# A nanobody against a DUF721 domain

The target is a DUF721 domain-containing protein from Bacteroidales. The site is a largely helical surface, where methionine, isoleucine, leucine and alanine side chains lie among a few polar and charged ones.

Target sequence: MKRFNTEGISDILGKFLREEGLEIPLLEHRALRAWPEVMGQAIARYTSDLRIRNGILYVKVSSAPLRQNLQMAHKSIADKINNHVGSHVLTDVRMV

Starting nanobody (VHH), 112 residues: EVQLVESGGGLVQAGGSLRLSCVASGITSSLDVVAWYRQPPGNERDWVATIQSNGSLYADSVKGRFTVSRDNAKNTLYLQMNSLEPEDTATYYCWDVLRGIWGQGTLVTVSS

In silico complex, binder last:
């Protein structure tokens, strides 16, 4: 019995990750790693405790003026991270 | 002490362009995170854009029309405003986000 498979290795890997429930955690990990690359070193110095819950990235910001500024930009930040990852991982970003 | 001074405001017709400057003095290091805000007449101050070393962020209302840039040699930040609309009429402020220091503002009036 012959099995014909025209799917590429990346397609097979993608299906496997979804079936094992690993795709979303992997994408979230990529989004967390994207933060310093997207936001830059100046902002990254003042941010910590990055966590994703239900598609929302929560970021602790140690400077109150910076926190206010970043919260105003939350949509732009979510878009930049999603573009960097190449997938719609985040629905929102919230500063705490 | 650190001070920020905005300049370049004025009267411009709709569709026109204007470049605002924000000059920082009294600092011993470069500006890391600077934002532009604007306050329309009779309204609250609104965020416009933020610039940092690795990129910039824009409010949806100005995306594609406004560009922030910097000249580190002059400790100067710029806001290039193109395709101006009457709704862009406001006093524009720069803000050193990490130091919490505001400039005095520069008035931009866009006539129809």

Numbering runs sequentially along each chain, without an antibody numbering scheme. All structures and binding changes here are computed, and none is measured in the lab. Each variant is built on the current lead, the best design so far, and compared with it.

## Around the target's N69 and A42

Problem: The binder's T50, in CDR2, hydrogen-bonds to the target's N69. Which direction does predicted binding move with T50A?

Solution: Downward, and no reliable pose emerges. Alanine gives up both the hydroxyl and the branched shape of threonine, so either loss could matter.

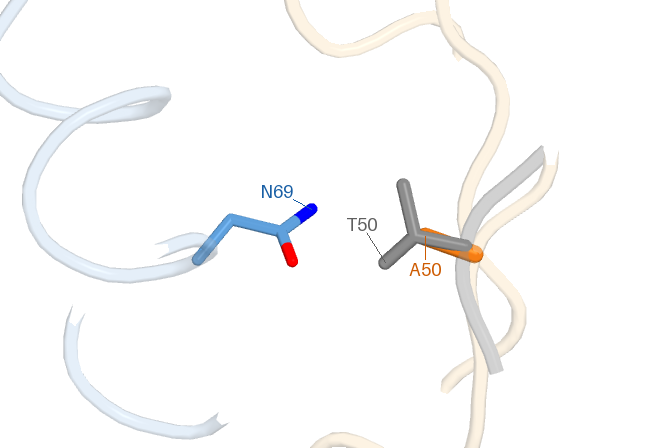
T50A beside the target's N69, with the old side chain gray, the new one orange and target residues blue. Each close-up shows one of several predicted models, with close polar atoms joined by dashes; the text follows the consensus of the predictions, so the two can differ.

Problem: If T50D replaces that same partner of N69, would you expect a stronger or weaker binder?

Solution: Weaker, by prediction, with the complex left uncertain. Aspartate can accept hydrogen bonds, but its charge and different shape probably suit this spot poorly.

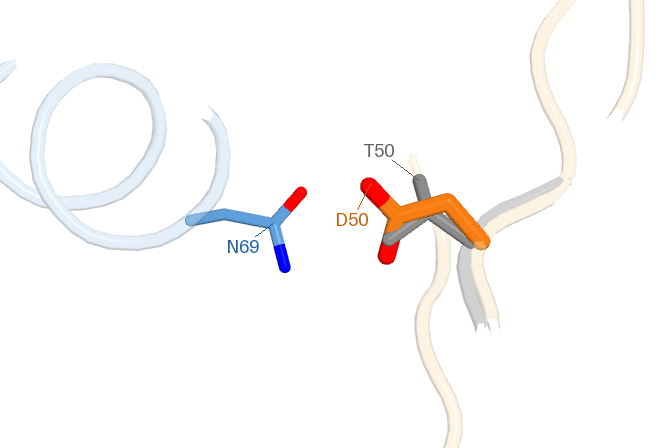
T50D near the target's N69, overlaid on the earlier pose.

Problem: The binder's D32 rests on the target's A42 and W95 on P65, while A35 grazes N69 and S56 grazes K80. If we swap in D32E, A35K, S56K and W95Y, does the modelled hold change?

Solution: Yes, it loses hold, and the placement becomes unreliable. Lysine may crowd N69 or repel K80, and tyrosine may cover P65 less well, but no single mutation can be blamed.

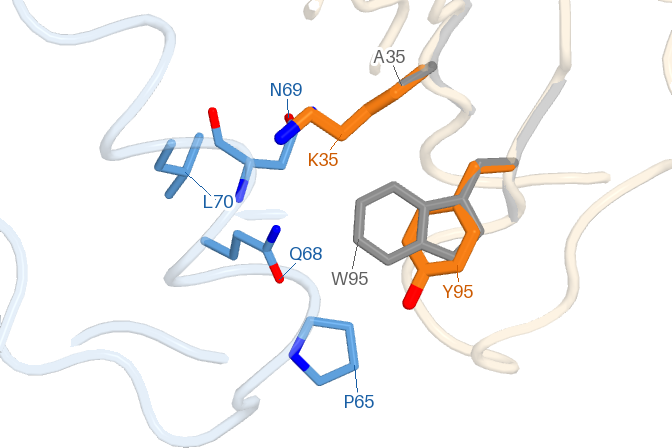
W95Y and A35K overlaid on the earlier pose, near the target's P65, Q68, N69 and L70.

Problem: The binder's D32, in CDR1, lies against the target's A42. In predicted binding, is D32N alone an improvement or a regression?

Solution: Neither; it performs on par. Asparagine keeps the A42 contact, suggesting that this packing needs no charge. The lead keeps D32.

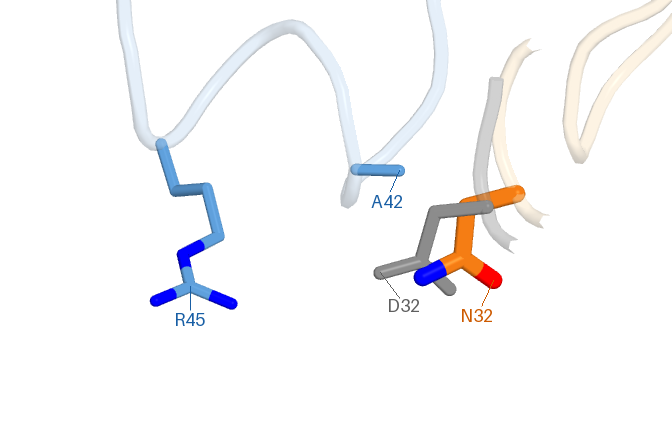
D32N with the target's A42 and R45.

## Across the helical face

Problem: The binder's L98, in CDR3, sits against the target's Y46 and L66. Does L98N gain or lose predicted affinity?

Solution: It loses affinity and has no dependable pose. An amide is probably a poor substitute for leucine against an aromatic ring and another leucine.

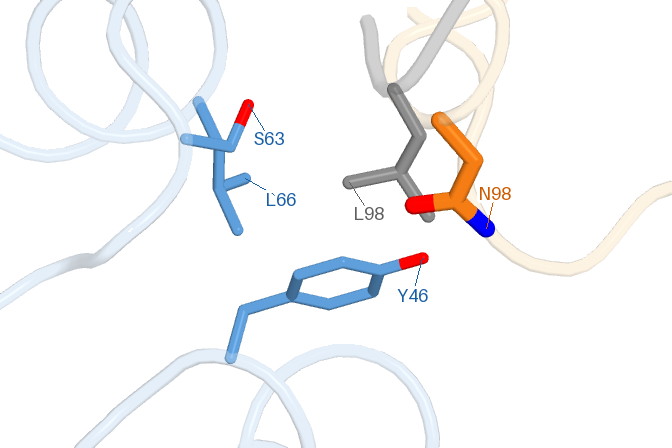
L98N with the target's Y46, S63 and L66.

Problem: Return to the binder's T50 and its bond to the target's N69. Which way does computed binding move with T50P?

Solution: Downward, without a clear docking arrangement. Proline removes the hydroxyl and the backbone NH, and may distort the strand that carries it.

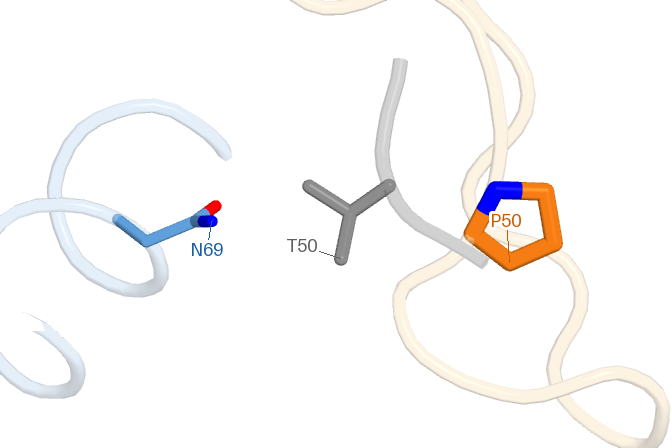
T50P beside the target's N69.

Problem: The binder's L57, in CDR2, spans the target's A73, S76, I77 and K80. Would you expect L57E to make a stronger or weaker binder?

Solution: Weaker in the model, which cannot place it with confidence. Glutamate could pair with K80, but putting a charge against A73 and I77 likely costs more.

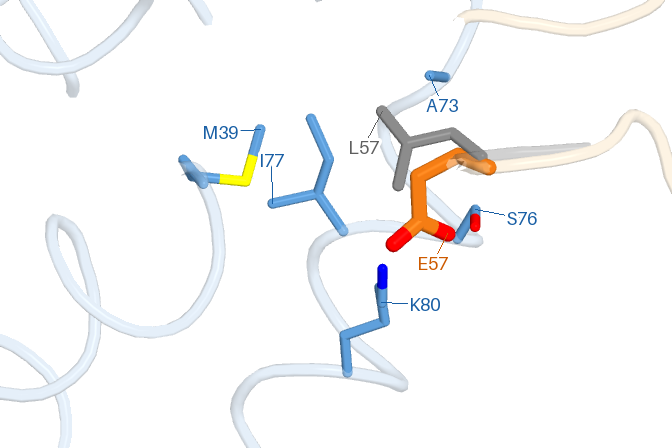
L57E overlaid on the earlier pose, near the target's M39, A73, S76, I77 and K80.

Problem: The binder's A35, in CDR1, only brushes the target's N69. With A35T swapped in, is the predicted hold any different?

Solution: Yes, it loses hold, and the pose is uncertain. So light a contact does not explain this, though there may be little room for a larger side chain.

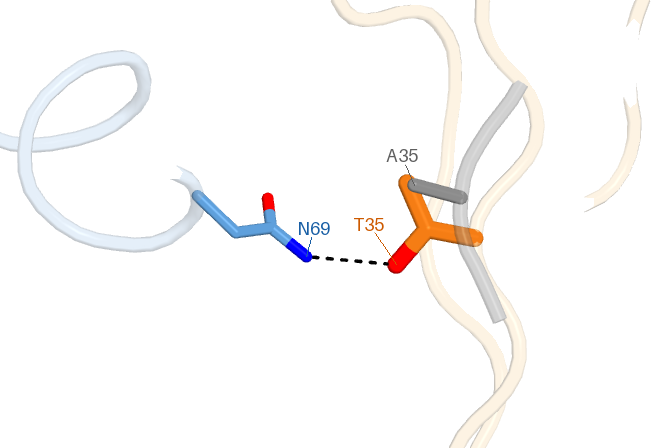
A35T beside the target's N69.

Problem: The binder's V33, in CDR1, leans on the target's I43. In computed binding, is V33A an improvement or a regression?

Solution: A regression, with no trustworthy complex. Removing valine's methyl groups probably leaves a gap in the hydrophobic packing against I43.

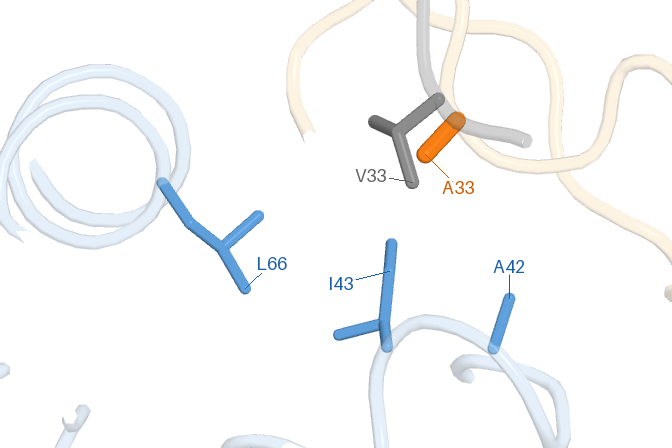
V33A with the target's A42, I43 and L66.

## The CDR3 rim and the CDR2 flank

Problem: The binder's G100, in CDR3, makes no lasting contact with the target. Does G100A gain or lose predicted affinity?

Solution: Neither; affinity is about the same. Alanine just grazes the target's P65, probably too lightly to help, and the binder's Q52 stops packing against the target's M39. The mutation is not kept.

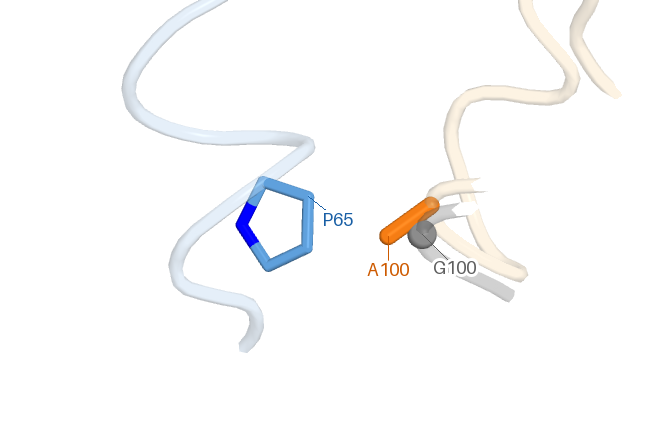
G100A beside the target's P65.

Problem: Consider the binder's L57 again, on the target's A73, S76, I77 and K80. Where does modelled binding go with L57I?

Solution: Downward, and the pose is unresolved. Isoleucine is just as hydrophobic but branches nearer the backbone, so shape seems to matter here too.

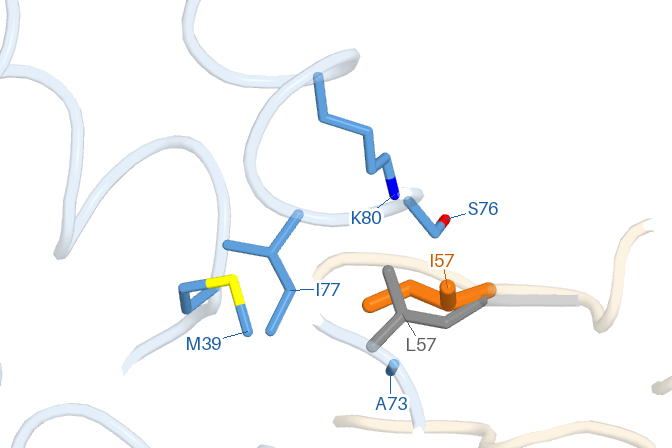
L57I overlaid on the earlier pose, near the target's M39, A73, S76, I77 and K80.

Problem: If L57N is made over that same patch, would you call the predicted binder stronger or weaker?

Solution: Weaker, with no convincing placement. Asparagine branches where leucine does, but its polar end probably cannot replace the packing against A73 and I77.

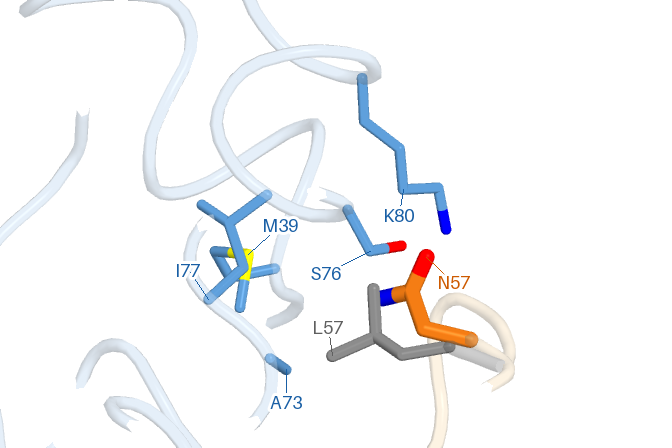
L57N overlaid on the earlier pose, near the target's M39, A73, S76, I77 and K80.

Problem: The binder's N54 touches the target's G40, S56 grazes K80, L57 covers the patch around I77, and L98 meets Y46 and L66. Do N54K, S56N, L57K and L98A together change the computed hold?

Solution: Yes, it loses hold and lacks a reliable pose. Replacing both leucines plausibly strips away hydrophobic contact, though the mutations cannot be judged separately.

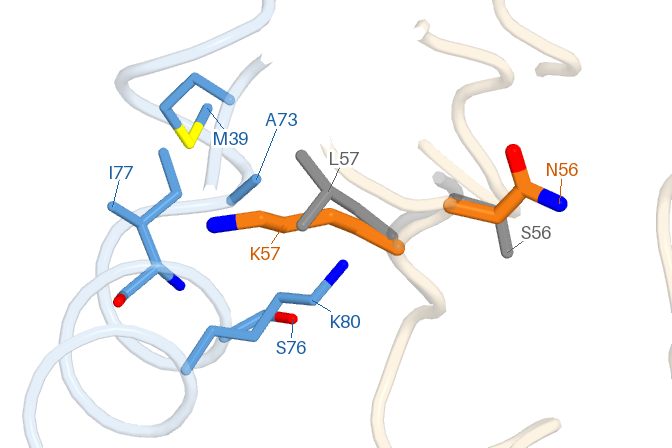
L57K and S56N overlaid on the earlier pose, near the target's M39, A73, S76, I77 and K80.

Problem: The binder's G100 still has no steady partner on the target. In predicted binding, is G100R an improvement or a regression?

Solution: An improvement, and it becomes the current lead. Arginine packs against the target's P65, which alanine only grazes. No salt bridge appears, so its reach is a likelier explanation than its charge.

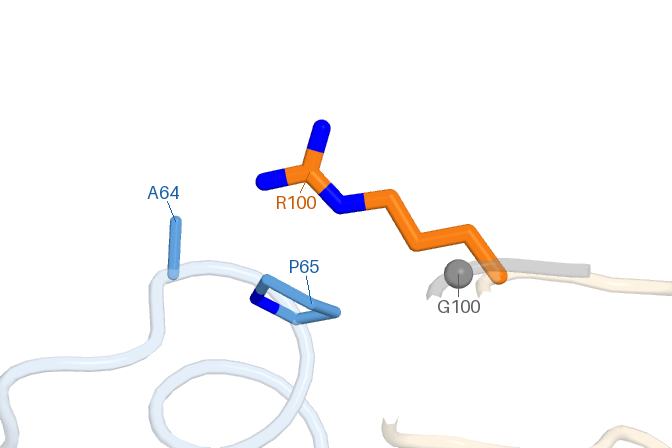
G100R with the target's A64 and P65.

## CDR2 from the target's M39 to N69

Problem: In the current lead, the binder's N54 touches the target's G40 and hydrogen-bonds to the backbone of E37. Does N54V gain or lose predicted affinity?

Solution: It gains affinity and is carried forward. Valine gives up the hydrogen bond but packs against M39 as well as G40. Nonpolar contact with methionine may be worth more than a bond that water could supply.

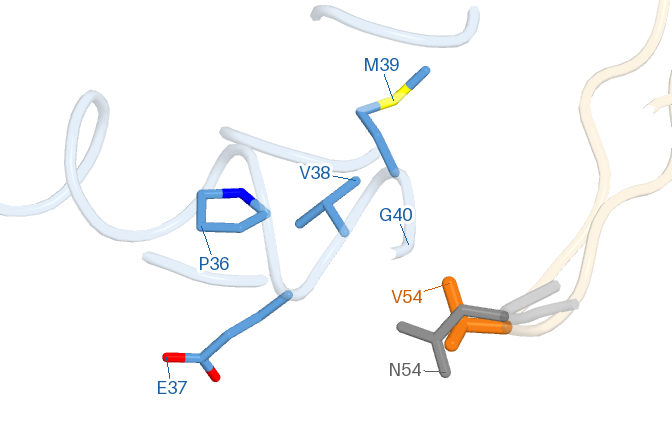
N54V with the target's P36, E37, V38, M39 and G40.

Problem: The binder's D32 meets the target's A42, Q52 meets M39 and I43, L57 covers the I77 patch, and V97 lies on P65, L66 and N69. Which direction does computed binding move with D32E, Q52G, L57F and V97I?

Solution: Upward, and all four enter the lead. E32 forms a salt bridge with the target's R45. F57 keeps leucine's partners and adds M39, perhaps using room left by G52, which only brushes I43. I97 keeps valine's partners.

Elsewhere, the binder's V33 gains contact with the target's A42, S53 hydrogen-bonds to the backbone of Q41, and V54 leaves M39. The salt bridge and the broader aromatic packing are both plausible causes, but neither is tested alone.

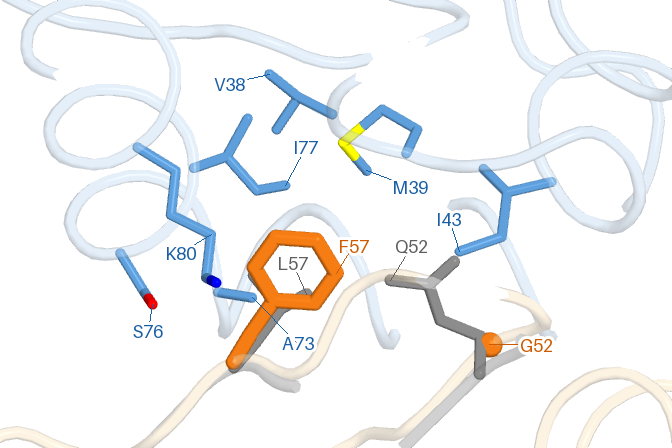
L57F and Q52G with the target's V38, M39, I43, A73, S76, I77 and K80.

Problem: The binder's G55, in CDR2, lightly touches the target's V38 and M39. Would you expect G55F to give a stronger or weaker binder?

Solution: Stronger, by prediction, and it takes over as the current lead. The ring packs against M39, I43 and K80, probably covering hydrophobic surface that glycine leaves open.

Its neighbours adjust. The binder's V54 trades the target's G40 for M39 and gains a backbone hydrogen bond to K80. E32 now touches A42 in place of V33, and the bond from S53 to Q41 disappears.

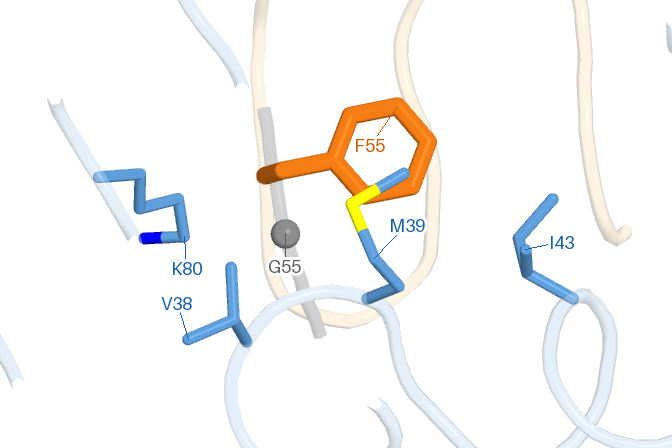
G55F with the target's V38, M39, I43 and K80.

Problem: The binder's T50 now packs against the target's N69 as well as hydrogen-bonding to it. If we swap in T50V, is the modelled hold any different?

Solution: Not really; it is much as before, and the lead keeps T50. Valine only grazes N69, while the binder's framework Y37 gains packing against it. The hydrogen bond therefore looks dispensable in this lead. Valine shares threonine's branched shape, which alanine, aspartate and proline lack, though those are tested in the starting design, where the interface may be less forgiving.

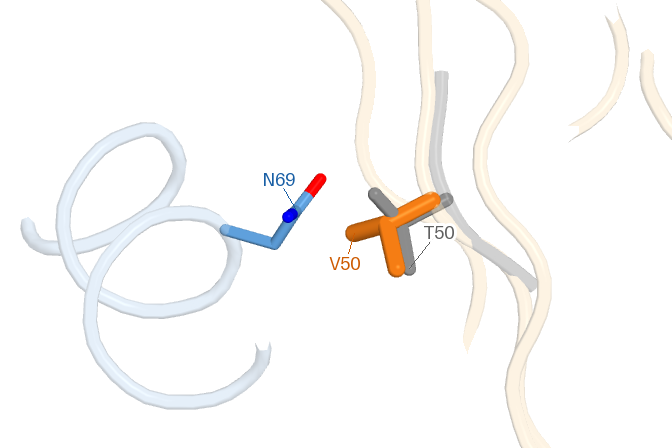
T50V beside the target's N69.

## The whole interface

The best design carries D32E, Q52G, N54V, G55F, L57F, V97I and G100R. Its predicted binding is far better than the start's, and its interface is modelled with confidence.

Final sequence: EVQLVESGGGLVQAGGSLRLSCVASGITSSLEVVAWYRQPPGNERDWVATIGSVFSFYADSVKGRFTVSRDNAKNTLYLQMNSLEPEDTATYYCWDILRRIWGQGTLVTVSS

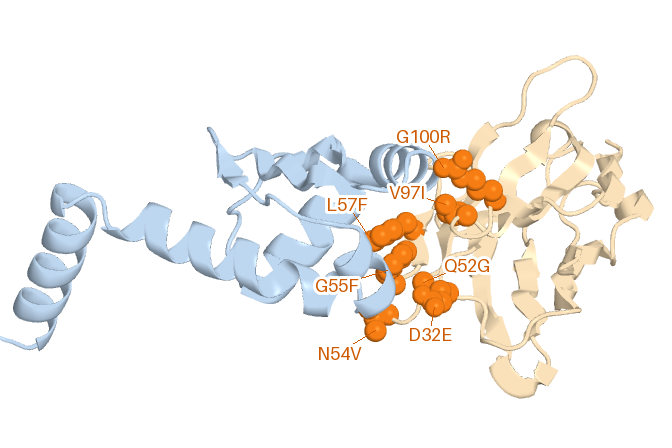
The final complex, with the target pale blue, the binder pale orange and side chains that differ from the start as orange spheres.

The predictions favor broad hydrophobic coverage. In CDR2, the binder's V54, F55 and F57 gather around the target's M39, with the rings extending to I43, A73, S76, I77 and K80. V33 supports the I43 contact, and framework W47 covers M72 and A73. In CDR3, W95, I97 and L98 cover the target's P65, L66 and Y46, helped by a long side chain at binder position 100.

Polar contacts accompany this packing. The binder's Y37 and T50 hydrogen-bond to the target's N69, although a small branched residue at 50 may suffice. E32 reaches R45, with its separate value untested.

The predictions argue against polar residues at binder positions 57 and 98, isoleucine at 57, shrinking V33, enlarging A35, and alanine, aspartate or proline at 50.